# Editing an antibody Fv against the acetylase RimI

The target, ribosomal protein S18 acetylase RimI from Cognatishimia: MILQIRPAVASDVDETRDILTASQGHQPWLSRLRFWQSTRSYCDMMVRRGWVKVAVNSGHILGFLARDQQYIHALYVARDNRGQHIGHHLLRDAQMQEVALELCTAQSNAGAQRFYLREGFREIARSSGWQNDRQEPDIRYRWERGAL

The starting Fv: VH: EVKLHQSGAELVNPGASVKISCKAPGYTFTSYAIEWVKQRPGHGLEWIGEINLGSGYTNYNEKFKDKATFTADTSSNTAYMQLSSLTSDDSAVYYCAKTSRMYWGQGTTVTVSS VL: DIELTQSPSSMYASLGERVTITCKASQDIHFFVNWFQQKPGKSPKTLIYHTSLLADGVPSRFSGSGSGQDYSLIISSLEFEDMGIYYCLQMFKDPSTFGGGTKLELK

The predicted pose of the binder on its target:
């Protein structure tokens, strides 16, 4: 499979919205959707801020990663493309550009936890009330270049 | 280090328009937003809005939607802000900044004569 | 609009002192807080983004913390070059808004 990773543009917003919607789960940032009138407007904000990289094959977006410098706000892969290492490639692109990365994911999301641990992240904190309106505990992960 | 370069100071008459430029480095991708900020004594700092250099997509603070117009030239990696119908309240230092990294331009002083 | 209230509005501190500047938001801003420094006649310099992450080239004596509506910038040991005005900025909800600033002066 030939995968291209590129910055997102405004025309990518609908596909990123569709991937995010289909990937509904326990994500710390989902509480922020109450302040954005829709999932599309939230994806639009992330793209407008220049946070988003998309993974593309044959003109289709297979996944995206949103980050502000060292902080990862979102990483999602289209449901039908799981197991094709799309998440790994998106994350490796970020790891090539930063000396460290951080993120939070829900304690209930064992799949994301296994993924980040496999990708060389380590847990640095837990929280039991971090998301006020969802009451979901989360885990903060950190990766540092050269900590292998 | 990425630096933004803004156009020089402007002295203009009331009722006129002014156009301020903000040039990003030539090696910088045009997918990032450029934000515009107004600073004057007694009024603090105010976010005017933002433009994505690659797409031309804009987002304005409602307070400034009838005052400011953003444009971009992707071939030169340059964002522009035009201020219209100038009054003394528009006299300020105007900054551009790169949202993703929050690198600030050097500022452009606009002085509206009486 | 989300209002940010900084405290104090000004302060004096001695070299080597620990300095804490606070920023209180009118609603939860979910860690979307940046801090920047502005010296007289200079453009702003970003210090901290997303509550606690250091921007490139910022000394490790700067740190940030907070959650919900309450955020802080900390200088662990004040140095002479740290004099200036400090601002918080929220980027959670449009329009982005700034705190009123904190002027930091040498005692």
């Amino acid at each position: 499979m030939i995968l291209q990773i590129r910055p997102a543009v405004a025309s990518d917003v609908d596909e990123t919205r569709d991937i995010l919607t289909a990937s509904q789960g326990h994500q710390p940032w989902l509480s922020r959707l109450r302040f954005w009138q829709s999932t599309r407007s939230y994806c639009d904000m992330m793209v407008r801020r220049g946070w988003v990289k998309v993974a593309v094959n044959s003109g289709h977006i297979l996944g995206f990663l949103a980050r502000d410098q060292q902080y990862i706000h979102a990483l999602y892969v289209a449901r039908d493309n799981r197991g094709q290492h799309i998440g790994h490639h998106l994350l490796r692109d970020a790891q090539m550009q930063e000396v460290a990365l951080e993120l939070c994911t829900a304690q209930s999301n064992a799949g994301a936890q296994r993924f980040y641990l496999r990708e060389g992240f380590r847990e640095i904190a837990r929280s039991s009330g971090w998301q006020n309106d969802r009451q979901e505990p989360d885990i903060r992960y950190r990766w540092e270049r050269g900590a292998l | 280090e990425v630096k933004l370069h803004q156009s020089g100071a402007e002295l203009v008459n009331p009722g006129a328009s002014v156009k301020i430029s903000c040039k990003a480095p030539g090696y910088t991708f045009t997918s990032y937003a450029i934000e515009w900020v107004k600073q004057r004594p007694g009024h603090g700092l105010e976010w005017i809005g933002e433009i994505n250099l690659g797409s031309g997509y804009t987002n304005y603070n409602e307070k400034f939607k009838d005052k400011a117009t953003f444009t971009a030239d992707t071939s030169s990696n340059t964002a522009y802000m035009q201020l219209s119908s100038l009054t003394s309240d528009d006299s300020a230092v105007y900054y551009c900044a790169k949202t993703s990294r929050m690198y600030w331009g050097q500022g452009t002083t606009v002085t509206v004569s009486s | 609009d989300i209002e940010l209230t900084q405290s104090p509005s000004s302060m004096y501190a001695s070299l080597g002192e620990r300095v804490t500047i606070t920023c209180k938001a009118s609603q939860d801003i979910h860690f979307f807080v940046n801090w920047f420094q502005q010296k007289p006649g200079k453009s702003p310099k970003t210090l901290i983004y997303h509550t606690s992450l250091l921007a490139d080239g910022v000394p490790s004596r700067f740190s940030g913390s907070g959650s919900g509506q309450d955020y802080s910038l900390i200088i662990s040991s004040l140095e002479f070059e740290d004099m200036g005005i400090y601002y918080c900025l929220q980027m959670f909800k449009d329009p982005s808004t700034f705190g009123g600033g904190t002027k930091l002066e040498l005692k």

Binder residues carry HC (heavy chain) or LC (light chain), and unmarked residues belong to the target. Numbering runs sequentially along each chain. Every structure and outcome here is computed, and none rests on a binding measurement.

At the starting site, R48 and R49 form salt bridges with acidic binder residues. Aromatic LC side chains lie against W51 and the stretch from D68 to H73. Each round edits the reference, meaning the best design so far.

## The HC loops facing R48 and Q69

Round 1. What follows from HC N to S at position 59, HC S to A at position 100 and LC Q to R at position 27?

Result: Binding is predicted to weaken. In the reference, HC N59 rests on R48 and the HC S100 backbone hydrogen-bonds to Q69. The variant cannot be placed reliably, leaving the cause open.

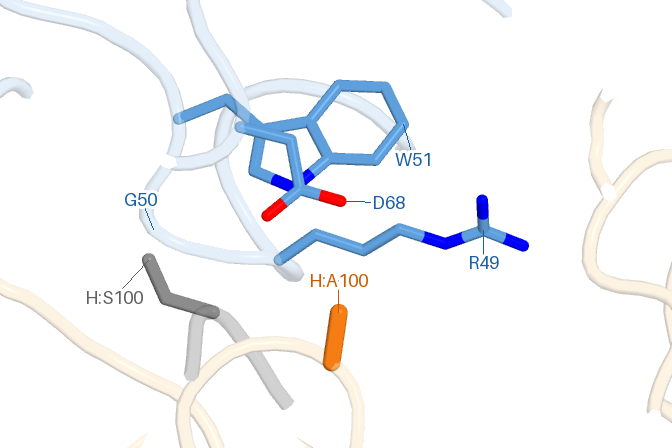
HC S to A at position 100, overlaid on the earlier pose near W51 and D68, with the old side chain gray, the new orange and the target blue. Only one of the repeated predictions is pictured each time, with dashes for its possible hydrogen bonds; only those that persist from model to model count as bonds in the text.

Round 2. How about HC E to Y at position 50, with LC D to E at position 28 and F to Y at position 31?

Result: The variant is far inferior by the score. Its placement is uncertain, but the LC positions had little target contact, so suspicion falls on losing the salt bridge from HC E50 to R48.

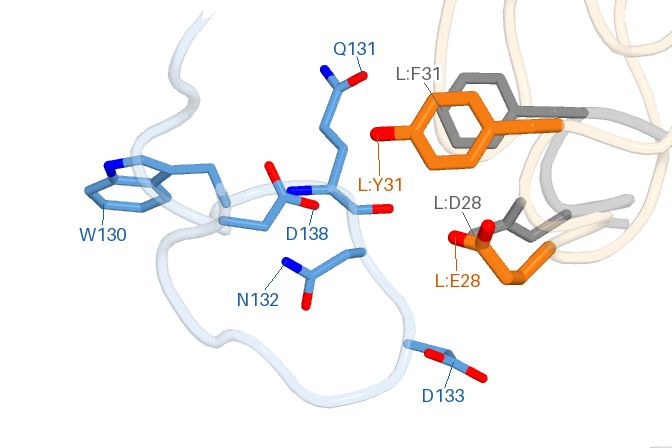
LC D to E at position 28 and F to Y at position 31, near Q131, N132 and D133.

Round 3. What does HC E to V at position 50 do alone?

Result: It is predicted to weaken binding greatly, and no dependable pose emerges. Neither valine nor tyrosine can pair charges with R48, which suggests that the acid matters.

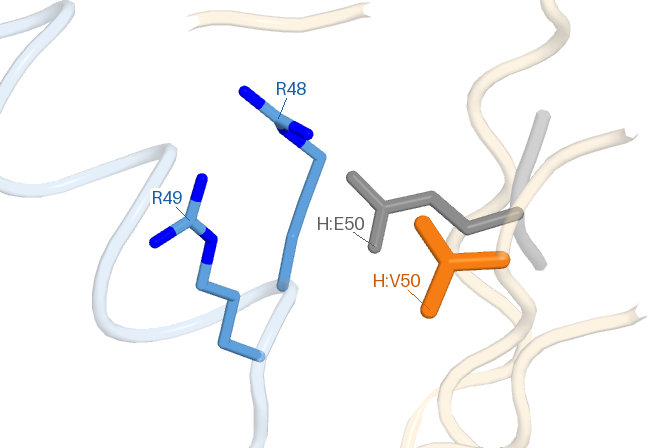
HC E to V at position 50, beside R48 and R49.

Round 4. And HC S to Q at position 100?

Result: This design is inferior by the score, with an unsettled pose. Glutamine may be too large here, though the old backbone bond to Q69 does not explain a side-chain preference.

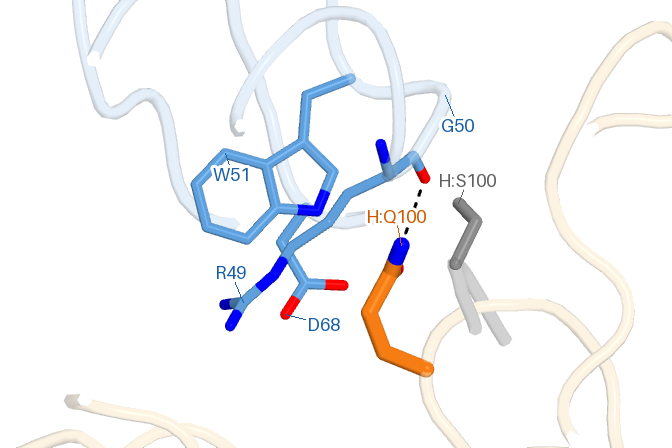
HC S to Q at position 100, near W51 and D68.

## The flanks around A10, F35 and Y71

Round 5. What comes of HC Y to L at position 57, HC N to S at position 59 and LC L to F at position 53?

Result: The edits are predicted to strengthen binding, and all three enter the reference. HC L57 gives up tyrosine's hydrogen bond to D44 but reaches nonpolar A10 and V47, while both HC positions still touch R48. LC F53 covers Q70, Y71 and E102, as leucine did, and HC E50 adds a salt bridge to R49. Improved packing is plausible, but no edit is isolated.

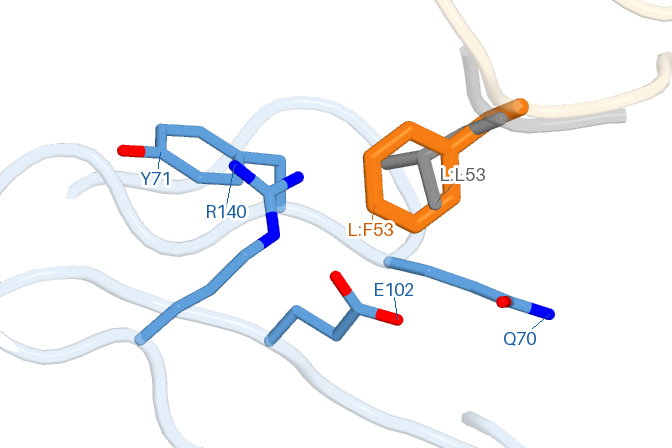
LC L to F at position 53, against Q70, Y71 and E102.

Round 6. How do LC K to R at position 93 and S to T at position 96 fare?

Result: Superior by the score, the pair is carried forward. LC R93 settles against Q37, whereas lysine grazed F35 and W36. LC position 96 still only brushes R49, and HC E50 loses its bridge to R49, so the contacts offer no clear explanation.

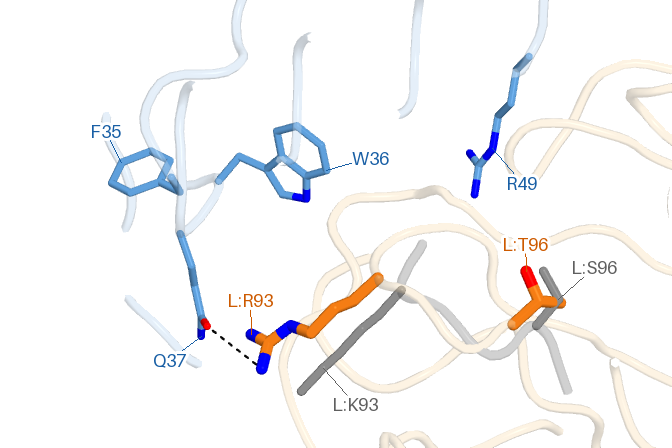
LC K to R at position 93 and S to T at position 96, with F35, W36, Q37 and R49.

Round 7. What if the LC takes Y to W at position 49, F to L at position 92 and T to W at position 96?

Result: Predicted binding weakens sharply. LC L92 meets F35 and LC W96 meets R49, but LC M91 stops packing against R49. LC W49 lies on Q70 and Y71, without tyrosine's contacts to D68 and Q69 or its hydrogen bond to the Q70 backbone. These losses may outweigh the gains.

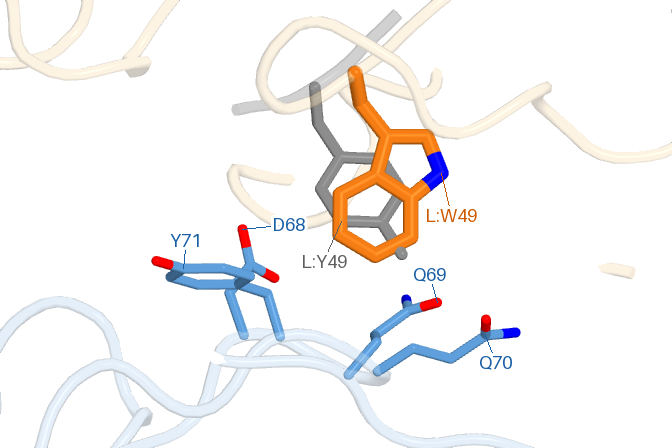
LC Y to W at position 49, along D68 to Y71.

Round 8. What is the effect of HC L to V at position 57?

Result: By the score, valine is inferior. Leucine lies against A10 and R48, while valine only skims A10, probably because it is too short.

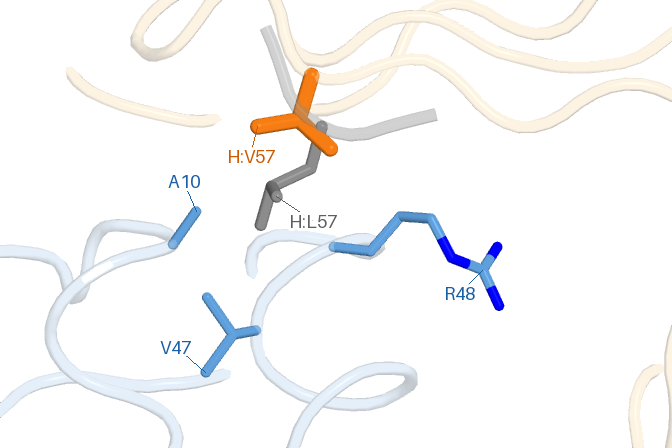
HC L to V at position 57, near A10, V47 and R48.

Round 9. And HC L to Q at position 57?

Result: Glutamine is predicted to weaken binding. It keeps the contacts with A10 and R48 and even hydrogen-bonds to D44. That bond may not repay the cost of taking a polar amide out of water.

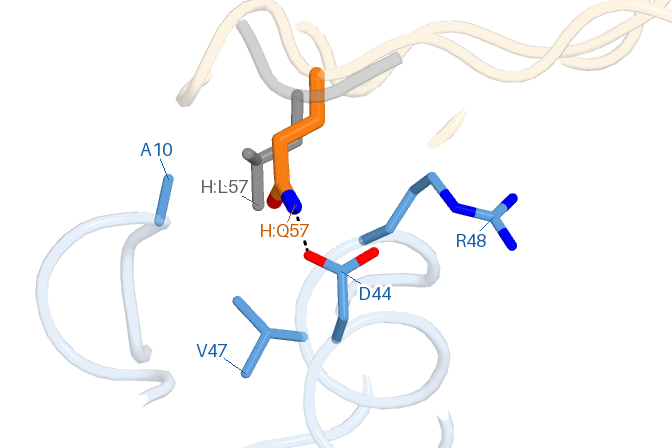
HC L to Q at position 57, with A10, D44 and R48.

Round 10. What happens with LC F to W at position 32, Y to S at position 49 and F to D at position 92?

Result: The combination is far inferior by the score. LC W32 retains contact with W51 and H73, and LC D92 gains a salt bridge to R32. However, the pose shifts and LC S49 has no stable contact, presumably lacking tyrosine's reach.

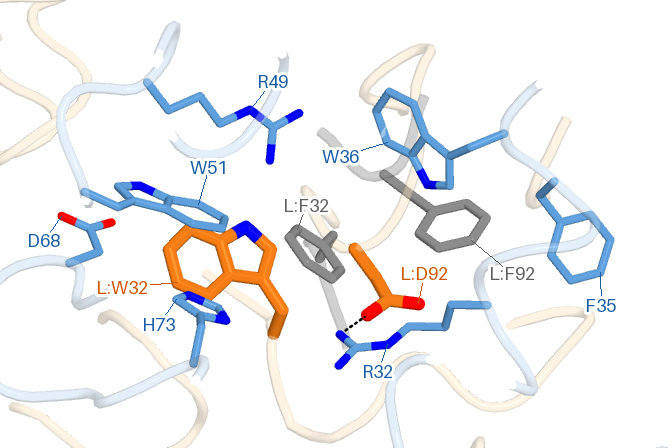
LC F to W at position 32 and F to D at position 92, with R32, W51 and H73.

## CDR-H3 and the surface around W51 and Q69

Round 11. What does HC R to P at position 101 change?

Result: Proline is predicted to strengthen binding and joins the reference. It rests on Q69, whereas arginine had no lasting partner in the preceding reference. HC E50 also regains its bridge to R49. Proline's ring restricts the backbone and may steady the loop.

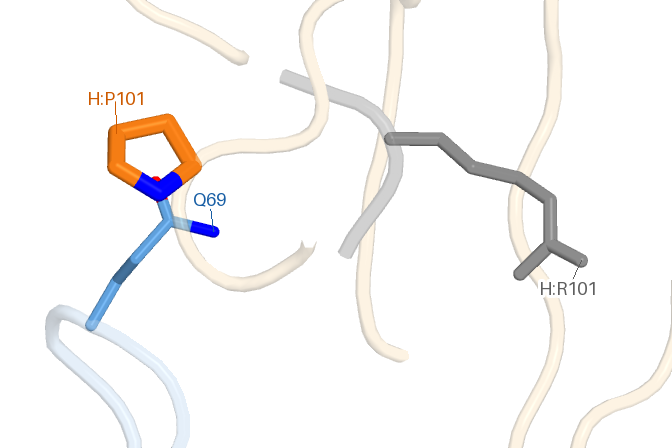
HC R to P at position 101 beside Q69, with the old binder overlaid on the new pose.

Round 12. How do HC L to F at position 57 and LC Y to V at position 49 perform?

Result: They are predicted to weaken binding greatly. No reliable pose is found. Valine lacks a hydroxyl to bond with the Q70 backbone, but the ring replacing HC L57 near A10 and R48 could share the blame.

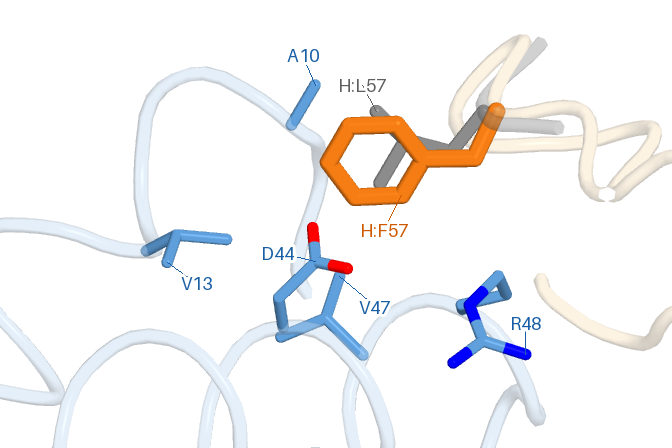
HC L to F at position 57, near A10, V47 and R48.

Round 13. What about HC T to M at position 99, with LC F to Q at position 31 and F to V at position 32?

Result: This set is superior by the score and becomes the reference. HC M99 trades threonine's hydrogen bond to the R49 backbone for packing on W51. LC Q31 hydrogen-bonds to R140, where phenylalanine leaned on Q131, and LC V32 largely withdraws from Y42, W51 and H73. Methionine may compensate for the missing ring at W51, though the contributions cannot be separated.

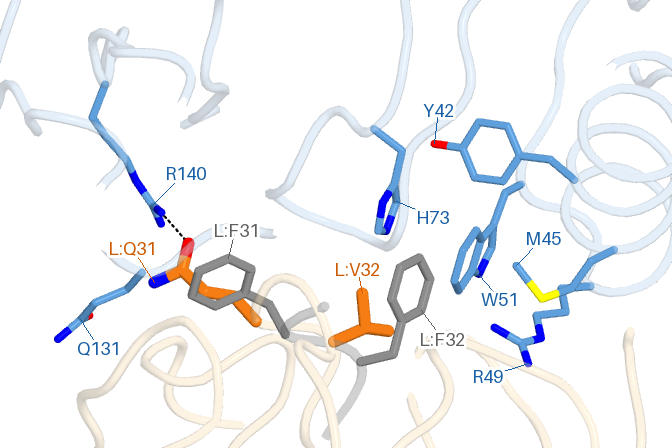
LC F to V at position 32 and F to Q at position 31, with W51, H73, Q131 and R140.

Round 14. Where do HC S to A at position 100, LC F to V at position 53 and LC T to I at position 96 lead?

Result: Binding is predicted to weaken markedly. In the reference, HC S100 now hydrogen-bonds to W51 and D68, and alanine loses both bonds. LC V53 reaches Q70 but not Y71 or E102, while LC I96 remains marginal at R49. The two smaller side chains are the likely cause.

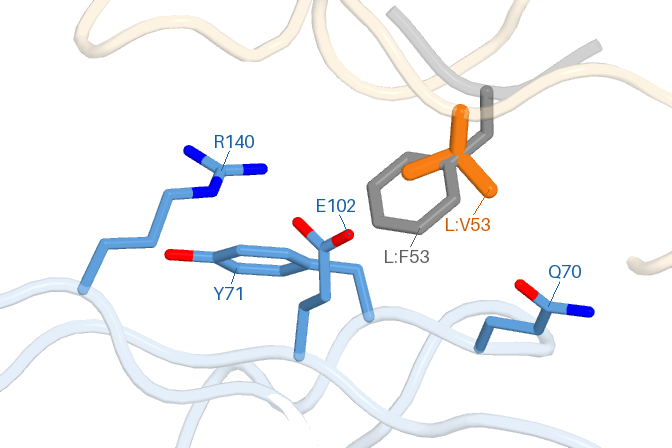
LC F to V at position 53, with Q70, Y71 and E102.

Round 15. What follows HC S to H at position 100, LC F to L at position 53 and LC M to W at position 91?

Result: By the score, the design is far inferior. LC L53 keeps the same partners and LC W91 adds W51, but HC H100 touches D68 without serine's hydrogen bonds. HC M99 and HC P101 also lose their packing, which suggests crowding.

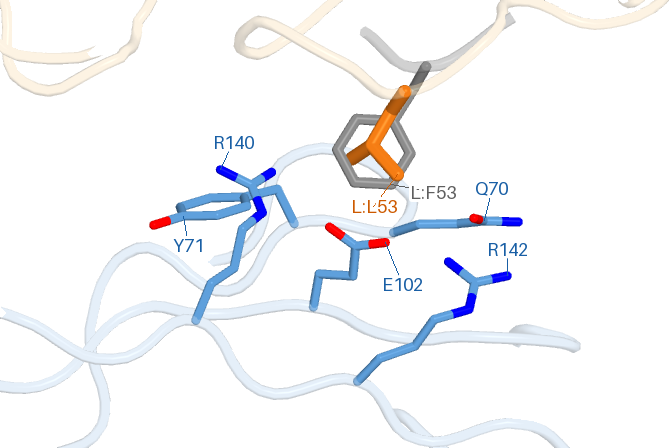
LC F to L at position 53, with Q70, Y71 and E102.

Round 16. How does HC P to F at position 101 combine with LC M to Y at position 91?

Result: The pair is predicted to weaken binding. HC F101 loses proline's contact with Q69. LC Y91 gains W51 and a hydrogen bond to D68, perhaps at its neighbours' expense: HC M99 leaves W51, and LC Y49 loses its D68 contact and Q70 bond.

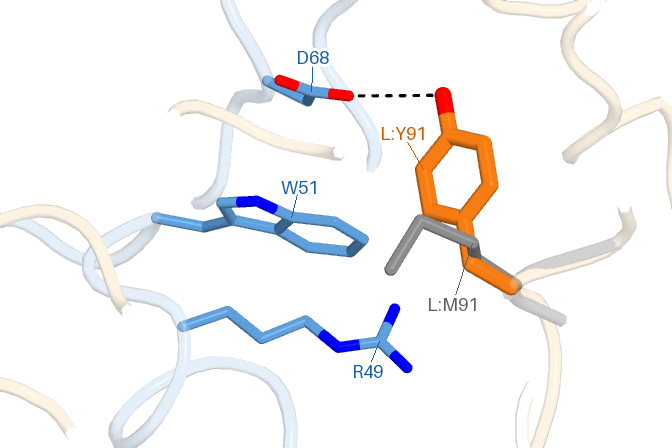
LC M to Y at position 91, among R49, W51 and D68.

Round 17. What of HC M to Q at position 99, HC P to I at position 101 and LC M to F at position 91?

Result: These edits leave the design far inferior by the score. HC Q99 meets Q69 instead of W51, and HC I101 finds no steady partner. LC F91 keeps its backbone bond to R49 but moves its packing to W51. LC Y49 again loses its Q70 bond, so the disturbance seems to spread.

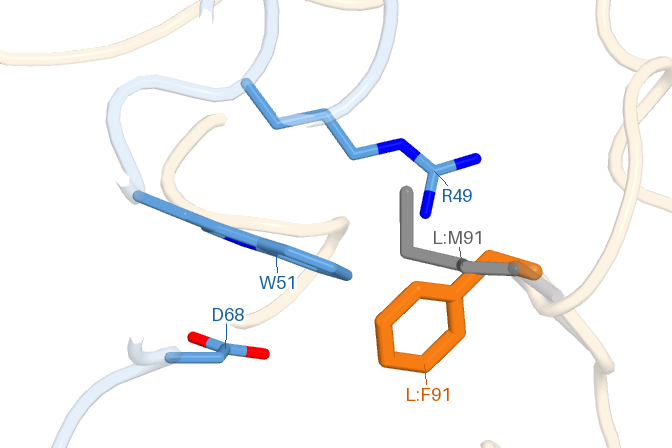
LC M to F at position 91, among R49, W51 and D68.

## The whole interface

The best design, from round 13, is far superior to the start by the score. It carries the edits of rounds 5, 6, 11 and 13.

Its sequence: VH: EVKLHQSGAELVNPGASVKISCKAPGYTFTSYAIEWVKQRPGHGLEWIGEINLGSGLTSYNEKFKDKATFTADTSSNTAYMQLSSLTSDDSAVYYCAKMSPMYWGQGTTVTVSS VL: DIELTQSPSSMYASLGERVTITCKASQDIHQVVNWFQQKPGKSPKTLIYHTSFLADGVPSRFSGSGSGQDYSLIISSLEFEDMGIYYCLQMFRDPTTFGGGTKLELK

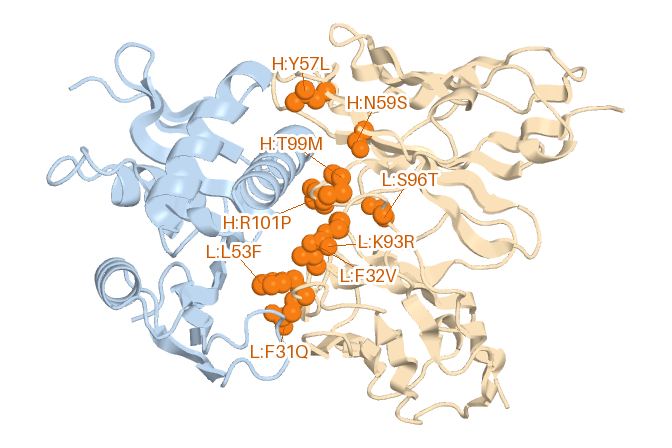
The final complex, with the target pale blue, the binder pale orange and side chains that differ from the start as orange spheres.

The predictions favor acids facing R48 and R49: HC E50 and, though never varied, LC D94. Nearby, they prefer leucine at HC position 57 to a shorter or polar side chain. Around W51 and D68 to Y71, they favor flexible, nonpolar HC M99 and LC M91, small hydrogen-bonding HC S100, rigid HC P101, and aromatic LC Y49 and LC F53. LC Q31 offers an amide to R140.

They disfavor removing the HC E50 charge, replacing HC S100 or LC Y49, and putting a ring at LC position 91. The preferences at HC positions 50, 57, 100 and 101 have support from single edits, while the others rest on combined edits and are less certain.